# Designing a minibinder against a Myxococcia sigma factor, one mutation at a time

The target is a Sigma-70 family RNA polymerase sigma factor from Myxococcia, possibly a single domain of it.

Target sequence: MAPGDDHFRWIGPLVHVHRPVLLRVAAREGLRPDEAFDCVQEALIGFVQRPDARTWTTRSDEVSRMLVALVRNRARNMRRLHHRSRPHTSEEAWLGALFDASPSVDELIERMEEHARLRACVDRLAEAQRHVVTLRMLEDLPGETVADELCTTPGNVAVLLHRAKVNLRACMTAG

Starting binder, 64 residues: MSEEEREDLEFFLSFLRSLLRRGVIKDRREFAEFFIIFWVEHTPDDGEVDEEVVDLFREYLAAL

The predicted pose of the binder on its target:
């Protein structure tokens, strides 16, 4: 298995799988919906900044327990700011350690390889599809502007974008 | 797109934006590339949904 095959893909599944449960945990701790949103966001940000975060992606139950603990601890701290309670225990030190991580040189190299893989797949798209993905998503142009640049219609730009998505999925999956 | 799918998407976009603001993600190009992977892997294969997803993506970029 190539070293970079799963590095870029672990963040999406992390958020997608855990968000619903973590929001429920924050709500059970008494947070309002906007507070729960922020709480879970900060817990996930702290987790992805860990140097070892990527190695945990295959241990879903262990990751879940760690994220639940992070959310629970943060939720209790957030409630304390609005309703004074007794001072915190040792959990704050543990959370601080999670948020002090920074990328290593090896992590930077792995991120470059993941981006290169996406770029290679984009480069393999048929010309019209590649232009639409590049202009709409990498250059952040509105669909009408892209249609004008490609001498086509906004409806056709949408069709091409969908086709590009299907082809990118196939390319990224095949390796 | 369903309300649940939209909430999932908005959560992810907010997450990426926070990573960009904190320097975990280096620039808008990297932000877009992370989003393209999520879009390809975790959103429905439906052309109307794809338009909604890309429009929402652009809204989040514009708010940076």
């Amino acid at each position: 298995m190539a070293p970079g095959d799963d590095h870029f893909r672990w963040i999406g599944p992390l958020v997608h799988v855990h968000r619903p449960v973590l929001l429920r945990v924050a709500a059970r701790e008494g947070l309002r919906p906007d507070e729960a949103f922020d709480c879970v966001q900060e817990a996930l940000i702290g987790f992805v900044q860990r140097p070892d975060a990527r190695t945990w992606t295959t241990r879903s139950d262990e990751v879940s327990r760690m994220l639940v603990a992070l959310v629970r601890n943060r939720a209790r701290n957030m409630r304390r700011l609005h309703h004074r309670s007794r001072p915190h225990t040792s959990e704050e030190a543990w959370l601080g350690a999670l948020f002090d991580a920074s990328p290593s040189v090896d992590e930077l190299i792995e991120r470059m390889e993941e981006h290169a893989r996406l770029r290679a797949c984009v480069d393999r798209l048929a010309e019209a599809q590649r232009h639409v993905v590049t202009l709409r998503m990498l250059e952040d142009l509105p669909g009408e502007t892209v249609a004008d640049e490609l001498c086509t219609t906004p409806g056709n730009v949408a069709v091409l974008l969908h086709r590009a998505k299907v082809n990118l999925r196939a390319c990224m999956t095949a390796g | 797109m369903s309300e649940e799918e939209r909430e999932d998407l908005e959560f992810f976009l907010s997450f990426l934006r926070s990573l960009l603001r904190r320097g975990v993600i280096k620039d808008r190009r990297e932000f877009a590339e992370f989003f393209i992977i999520f879009w390809v892997e975790h959103t429905p294969d439906d052309g109307e949904v794809d338009e909604e997803v890309v429009d929402l993506f652009r809204e989040y970029l514009a708010a940076l």

The structures and the binding effects below are all computed, presumably reasonable guesses from a prediction model, and none has been measured.

## The second helix, facing Phe8 and Met137

Q: Phe34 sits on the binder's second helix, where its ring rests against the target's Phe8. Is isoleucine in place of Phe34 likely to make the binder stickier toward the target?

A: Yes, likely stickier, by a plain margin in the predictions, so Ile34 is carried forward. The new side chain still rests on the target's Phe8, and the binder's Glu30 now leans on Phe8 too. Arg58 of the binder loses a salt bridge with the target's Asp140. Perhaps a smaller greasy side chain is enough here, but the contacts don't really explain the gain.

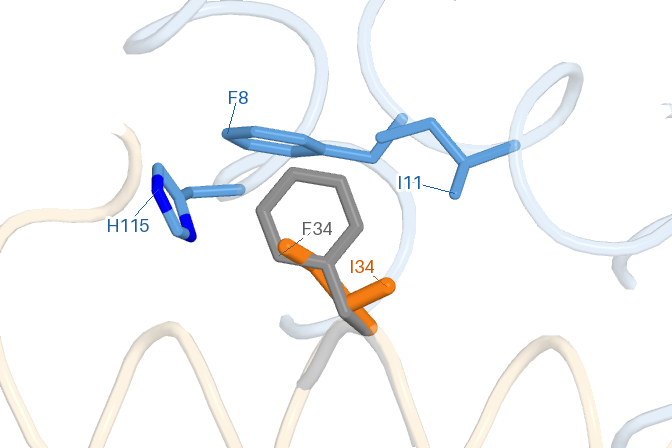
Isoleucine (orange) in place of the binder's Phe34 (gray), with the target's Phe8, Ile11 and His115 in blue. Only one of the repeated predictions is pictured each time, with dashes for its possible hydrogen bonds; a bond that most other predictions lack is treated as absent in the text.

Q: Further along the same helix, Trp39 lies against the target's Met137, Leu161 and Lys165. I'd be much obliged if you could tell me whether tyrosine in place of Trp39 improves the affinity of this binder for the target.

A: No, predicted affinity drops, and the tryptophan stays. Tyr39 keeps Met137 and Lys165 but loses Leu161. The likely reason is size and polarity: tyrosine is aromatic too, but it offers less greasy surface to a largely hydrophobic patch.

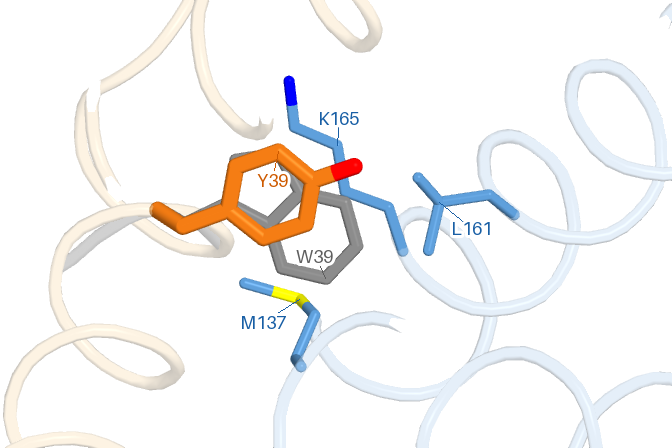
Tyrosine in place of the binder's Trp39, beside the target's Met137, Leu161 and Lys165.

## The loop near Lys165

Q: Pro44 is in the loop between the second and third helices, and its backbone hydrogen-bonds to the target's Lys165. Is aspartate in place of Pro44 a gain-of-affinity substitution?

A: No, it is predicted to reduce affinity, so the proline remains. An acid near a lysine sounds promising, but the model doesn't settle on a clear position for Asp44, and the backbone hydrogen bond is no longer seen. Losing that bond may be part of the cost.

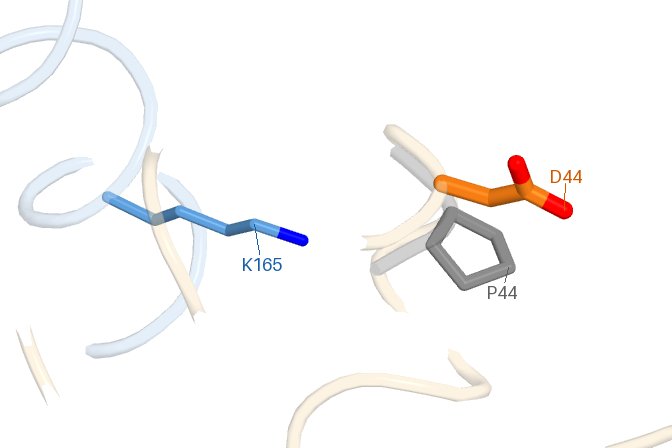
Aspartate in place of the binder's Pro44, near the target's Lys165.

## The first helix, beside Phe37 and Asp38

Q: This round makes two mutations at once: arginine in place of Ser18 and glutamate in place of Ala63. Ser18, on the first helix, only grazes the target's Gln41 and Ile45. Ala63, near the end of the third helix, has no steady contact. I'm worried the pair might wreck binding. Should I be?

A: No, it should enhance it, and by a large predicted margin. Both mutations join the best design so far. Arg18 forms salt bridges with the target's Asp38 and Glu42 while lying against Gln41 and Ile45. Glu63 still has no steady contact. The arginine's new charge pairs are the likelier cause, but the two mutations were never tried apart.

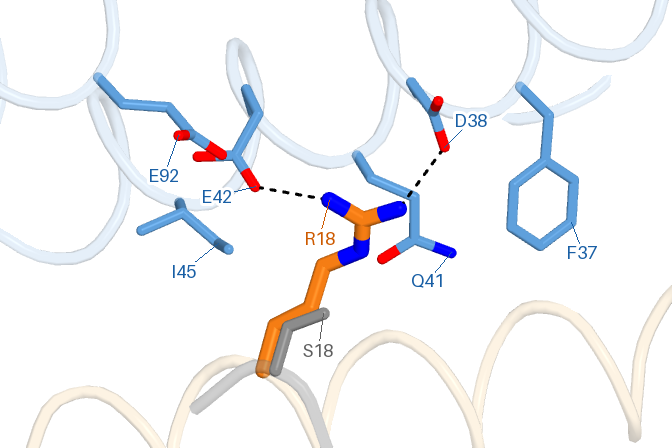
Arginine in place of the binder's Ser18, with the target's Phe37, Asp38, Gln41, Glu42, Ile45 and Glu92.

Q: Phe11, also on the first helix, is surrounded by the target's Val15, Arg19, Phe37, Val40, Gln41 and Leu44, and its backbone hydrogen-bonds to Gln41. Is methionine in place of Phe11 likely to make the binder stickier toward the target?

A: No, likely much less sticky, so Phe11 stays. Met11 keeps the backbone hydrogen bond and most of its neighbors, and even reaches the target's Leu23, but it loses contact with Leu44 and the side chain of Gln41. Methionine is greasy but not aromatic, so the pocket may favor a ring.

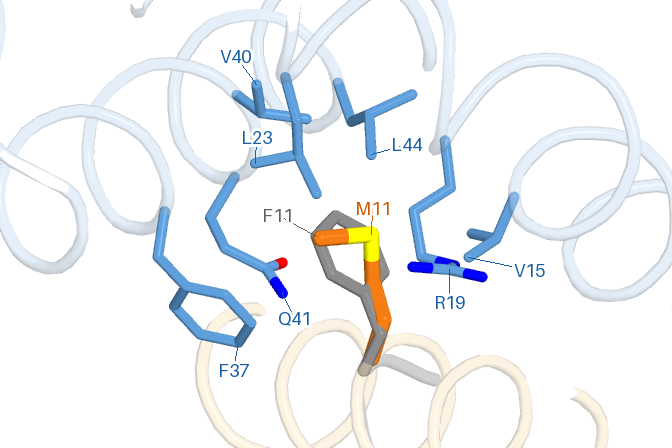
Methionine in place of the binder's Phe11, with the target's Val15, Arg19, Leu23, Phe37, Val40, Gln41 and Leu44.

Q: The same phenylalanine can be swapped for a more compact greasy residue. I'd be much obliged if you could tell me whether leucine in place of Phe11 improves the affinity of this binder for the target.

A: No, affinity drops sharply in the prediction, and the best design so far is unchanged. Leu11 touches Val15, Arg19, Phe37 and Gln41 of the target, but loses Val40, Leu44 and the backbone hydrogen bond. The binder's Phe12, Ser14 and Phe15 each lose a contact as well. A smaller side chain without a ring probably fills this pocket poorly.

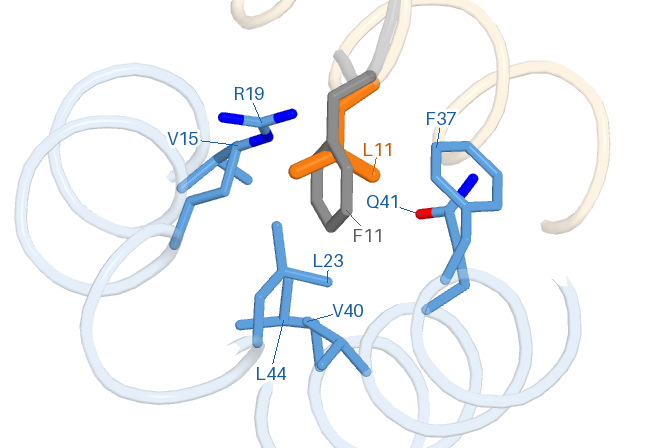
Leucine in place of the binder's Phe11, with the target's Val15, Arg19, Leu23, Phe37, Val40, Gln41 and Leu44.

## From Gly12 to Arg136 and Arg9

Q: Phe38, on the second helix, rests on the target's Gly12. Is leucine in place of Phe38 a gain-of-affinity substitution?

A: No, it is predicted to reduce affinity by a wide margin, so Phe38 is kept. Leu38 touches the target's Arg9 instead of Gly12. Elsewhere, the binder's Glu30 loses its hydrogen bond to His115 and its contact with Phe8. The smaller, non-aromatic side chain is probably a poorer match for this spot.

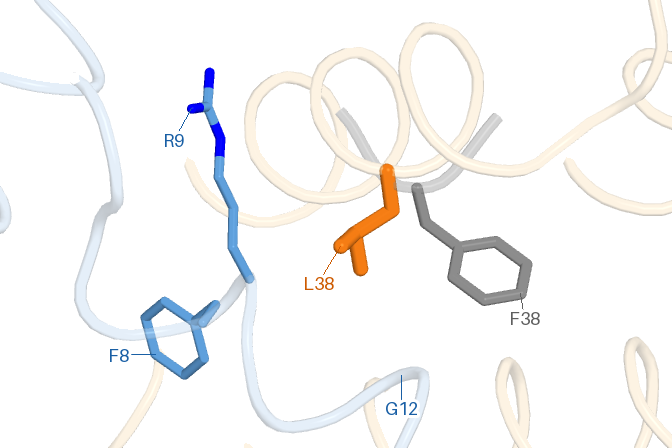
Leucine in place of the binder's Phe38, near the target's Phe8, Arg9 and Gly12.

Q: Two acids change together here: asparagine in place of Asp46 and glutamine in place of Glu51. Asp46, in the loop, only brushes the target's His162. Glu51, on the third helix, makes a salt bridge with Arg136 and rests on Ala158. I'm worried the pair might wreck binding. Should I be?

A: Yes, binding is predicted to worsen a great deal, and neither mutation is kept. Asn46 still only brushes His162. Gln51 keeps Ala158 but has no salt bridge with Arg136, as expected for a neutral side chain. That lost charge pair is a plausible cause, though this round can't separate the two mutations.

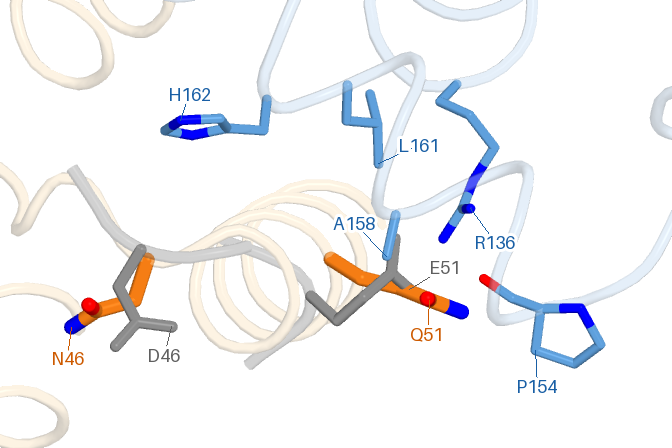
Glutamine in place of the binder's Glu51 and asparagine in place of Asp46, with the target's Arg136, Pro154, Ala158, Leu161 and His162.

Q: Val24, in the first loop, rests on the target's Gln49, and its backbone hydrogen-bonds to Arg111. Glu41, on the second helix, pairs with Arg9. Are glutamate in place of Val24 and tryptophan in place of Glu41, made together, likely to make the binder stickier toward the target?

A: No, likely far less sticky, so both original residues stay. Glu24 gains a hydrogen bond to Gln49, but the backbone bond to Arg111 goes. Trp41 spreads over the target's Arg9, Arg169, Met172 and Thr173, yet can't replace the salt bridge. Lost charge pairing may outweigh the added surface, but the blame can't be divided between the two.

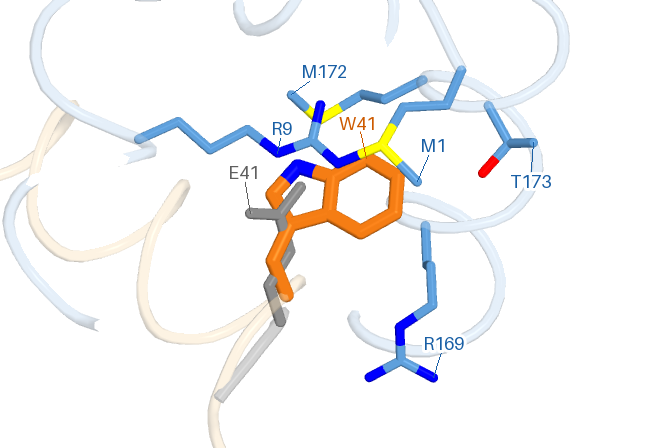
Tryptophan in place of the binder's Glu41, with the target's Met1, Arg9, Arg169, Met172 and Thr173.

## Asp8 and the third helix

Q: Asp8, on the first helix, hydrogen-bonds to the target's His16 and forms a salt bridge with Arg19. Pro44 holds Lys165 through its backbone. I'd be much obliged if you could tell me whether glutamate in place of Asp8, together with isoleucine in place of Pro44, improves the affinity of this binder for the target.

A: No, predicted affinity drops, and the best design so far stands. Glu8 keeps His16 but only rests against Arg19, with no salt bridge. Ile44 has no steady contact. The whole binder also shifts on the target, so the loss can't be pinned on either mutation.

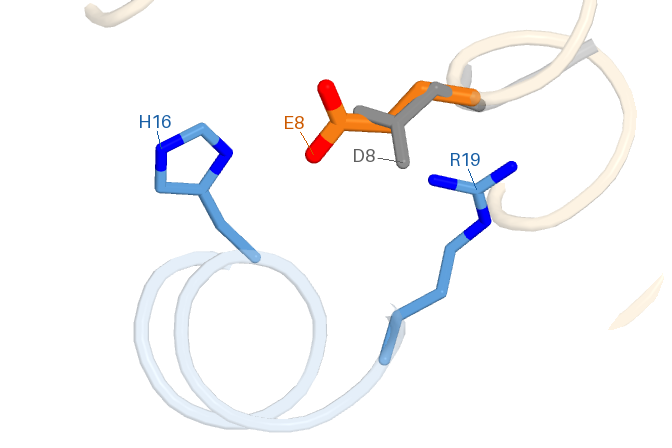
Glutamate in place of the binder's Asp8, beside the target's His16 and Arg19.

Q: Glu51 again, with its salt bridge to the target's Arg136 and its contact with Ala158. Is arginine in place of Glu51 a gain-of-affinity substitution?

A: No, it is predicted to reduce affinity by a large margin, so the glutamate stays. Arg51 makes no steady contact with the target. The likely reason is simple: a positive side chain now faces a positive one.

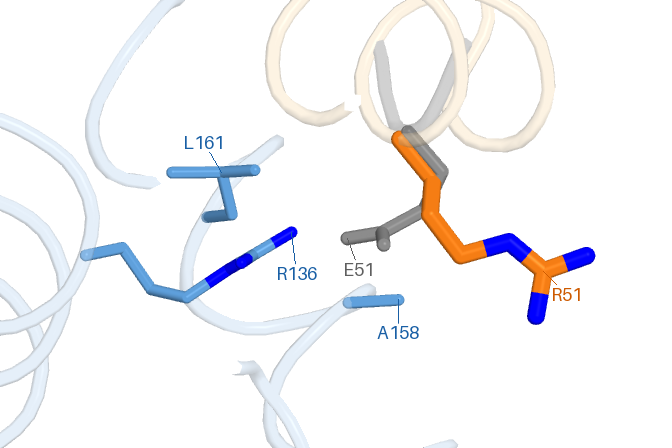
Arginine in place of the binder's Glu51, near the target's Arg136, Ala158 and Leu161.

Q: About one turn along the third helix, Val54 nestles against the target's Arg136, Met137 and Leu161. I'm worried methionine in place of Val54 might wreck binding. Should I be?

A: Yes, binding is predicted to worsen, though not drastically, and Val54 is kept. Met54 touches the same three residues. Nearby, the binder's Asp50 loses its hydrogen bond to His162 and its contact with Lys165. The longer side chain may crowd its surroundings, but the contacts give no firm answer.

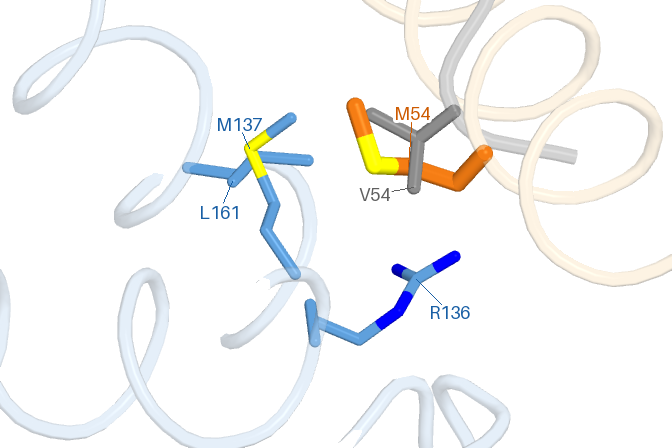
Methionine in place of the binder's Val54, with the target's Arg136, Met137 and Leu161.

Q: Next comes a pair: leucine in place of Phe38, which rests on Gly12, and asparagine in place of Glu51, which pairs with Arg136. Is this combination likely to make the binder stickier toward the target?

A: No, likely much less sticky, so neither is adopted. Leu38 moves to Arg9, as it did alone. Asn51 keeps Ala158 and hydrogen-bonds to Arg136, but, being neutral, can't form a salt bridge. Since Leu38 alone already brought a large predicted loss, this round says little about asparagine itself.

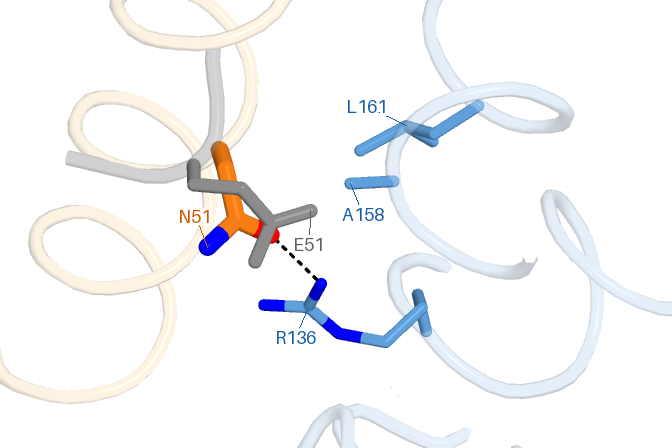
Asparagine in place of the binder's Glu51, near the target's Arg136, Ala158 and Leu161.

## Glu30 and the loop at Thr43

Q: Arg22, on the first helix, pairs with the target's Glu42 and rests on Ile45. Glu30, on the second, pairs with Arg111, hydrogen-bonds to His115 and touches Phe8. I'd be much obliged if you could tell me whether threonine in place of both Arg22 and Glu30 improves the affinity of this binder for the target.

A: No, predicted affinity falls steeply, and both charged residues stay. Thr22 has no steady contact, and Thr30 keeps only Phe8. Two salt bridges vanish together, which probably matters, though the share of each is unknown.

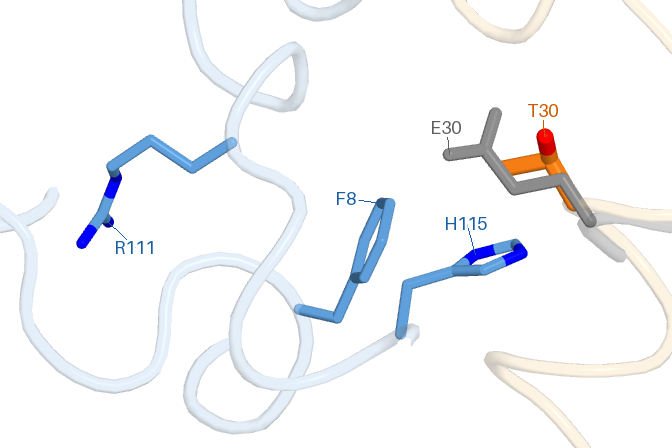
Threonine in place of the binder's Glu30, with the target's Phe8, Arg111 and His115.

Q: Now Glu30 changes alone, with its same ties to Arg111, His115 and Phe8. Is glutamine in place of Glu30 a gain-of-affinity substitution?

A: No, it is predicted to reduce affinity, so Glu30 remains. Gln30 still touches Phe8 and His115, but the salt bridge with Arg111 and the hydrogen bond to His115 are gone. Similar in size but uncharged, glutamine suggests that the negative charge itself is useful here.

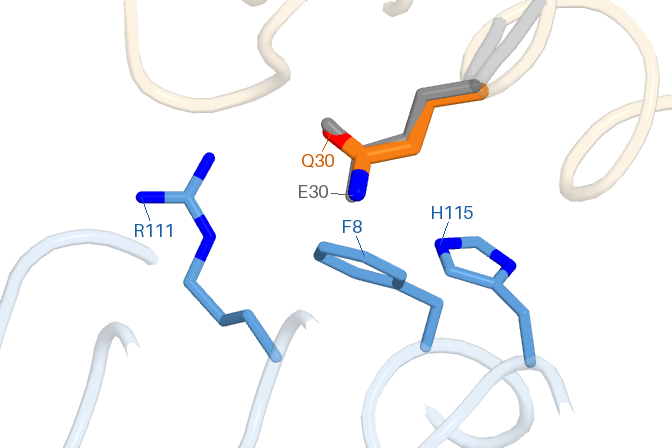
Glutamine in place of the binder's Glu30, with the target's Phe8, Arg111 and His115.

Q: Thr43, where the second helix gives way to the loop, hydrogen-bonds to the target's Lys165 through both its backbone and its side chain. I'm worried glycine in place of Thr43 might wreck binding. Should I be?

A: No, it should enhance it, by a plain predicted margin, and Gly43 is carried forward. This is despite Gly43 having no steady contact of its own. The binder's Phe38 and His42 now both reach the target's His16, and Arg58 pairs with Asp140. Glycine's flexibility may let the neighbors settle better, but that is only a guess.

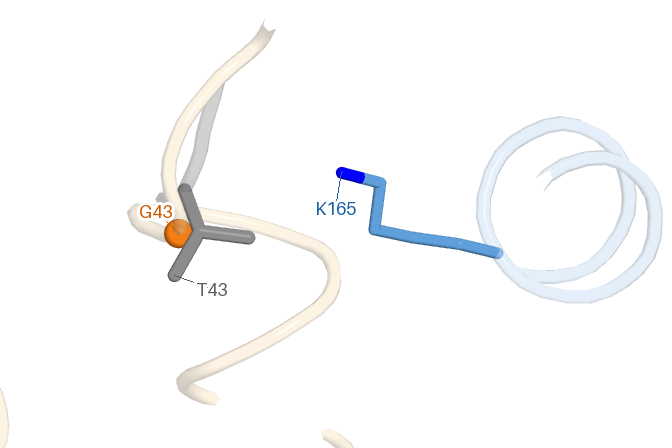
Glycine in place of the binder's Thr43, near the target's Lys165.

## The finished binder and what this target wants

The best design overall carries Ile34, Arg18, Glu63 and Gly43, and is predicted to bind far better than the start.

Final binder: MSEEEREDLEFFLSFLRRLLRRGVIKDRREFAEIFIIFWVEHGPDDGEVDEEVVDLFREYLAEL

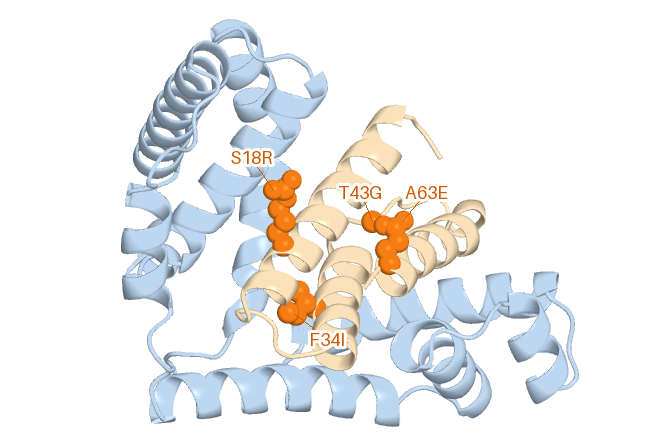
The whole final complex, with the target in pale blue, the binder in pale orange and the side chains that differ from the start as orange spheres.

The predictions favor aromatic side chains at the greasy heart of the interface. Position 11 wants phenylalanine, since both methionine and leucine carry a large predicted cost. Position 38 also favors phenylalanine over leucine, and position 39 tryptophan over tyrosine. Bigger isn't always better, though: isoleucine is predicted to beat phenylalanine at 34, and valine to beat methionine at 54.

Around that core, charge should oppose charge. Glutamate suits position 30, facing Arg111, and position 51, facing Arg136, where arginine is a poor choice. Arginine at 18 faces Asp38 and Glu42 and probably helps, though it arrived together with Glu63. Keeping Asp8, Arg22, Val24 and Glu41 looks prudent, but each was changed only alongside another residue, so that advice is weaker.

In the loop, glycine is favored at 43 and proline at 44, where aspartate alone did worse. The things to avoid are trimming the aromatic core, neutralizing or reversing a paired charge, and assuming that more contacts bring stronger predicted binding: Trp41 gained several in a pair that the model ranked far worse, while Gly43 lost its own and the design was still predicted to improve.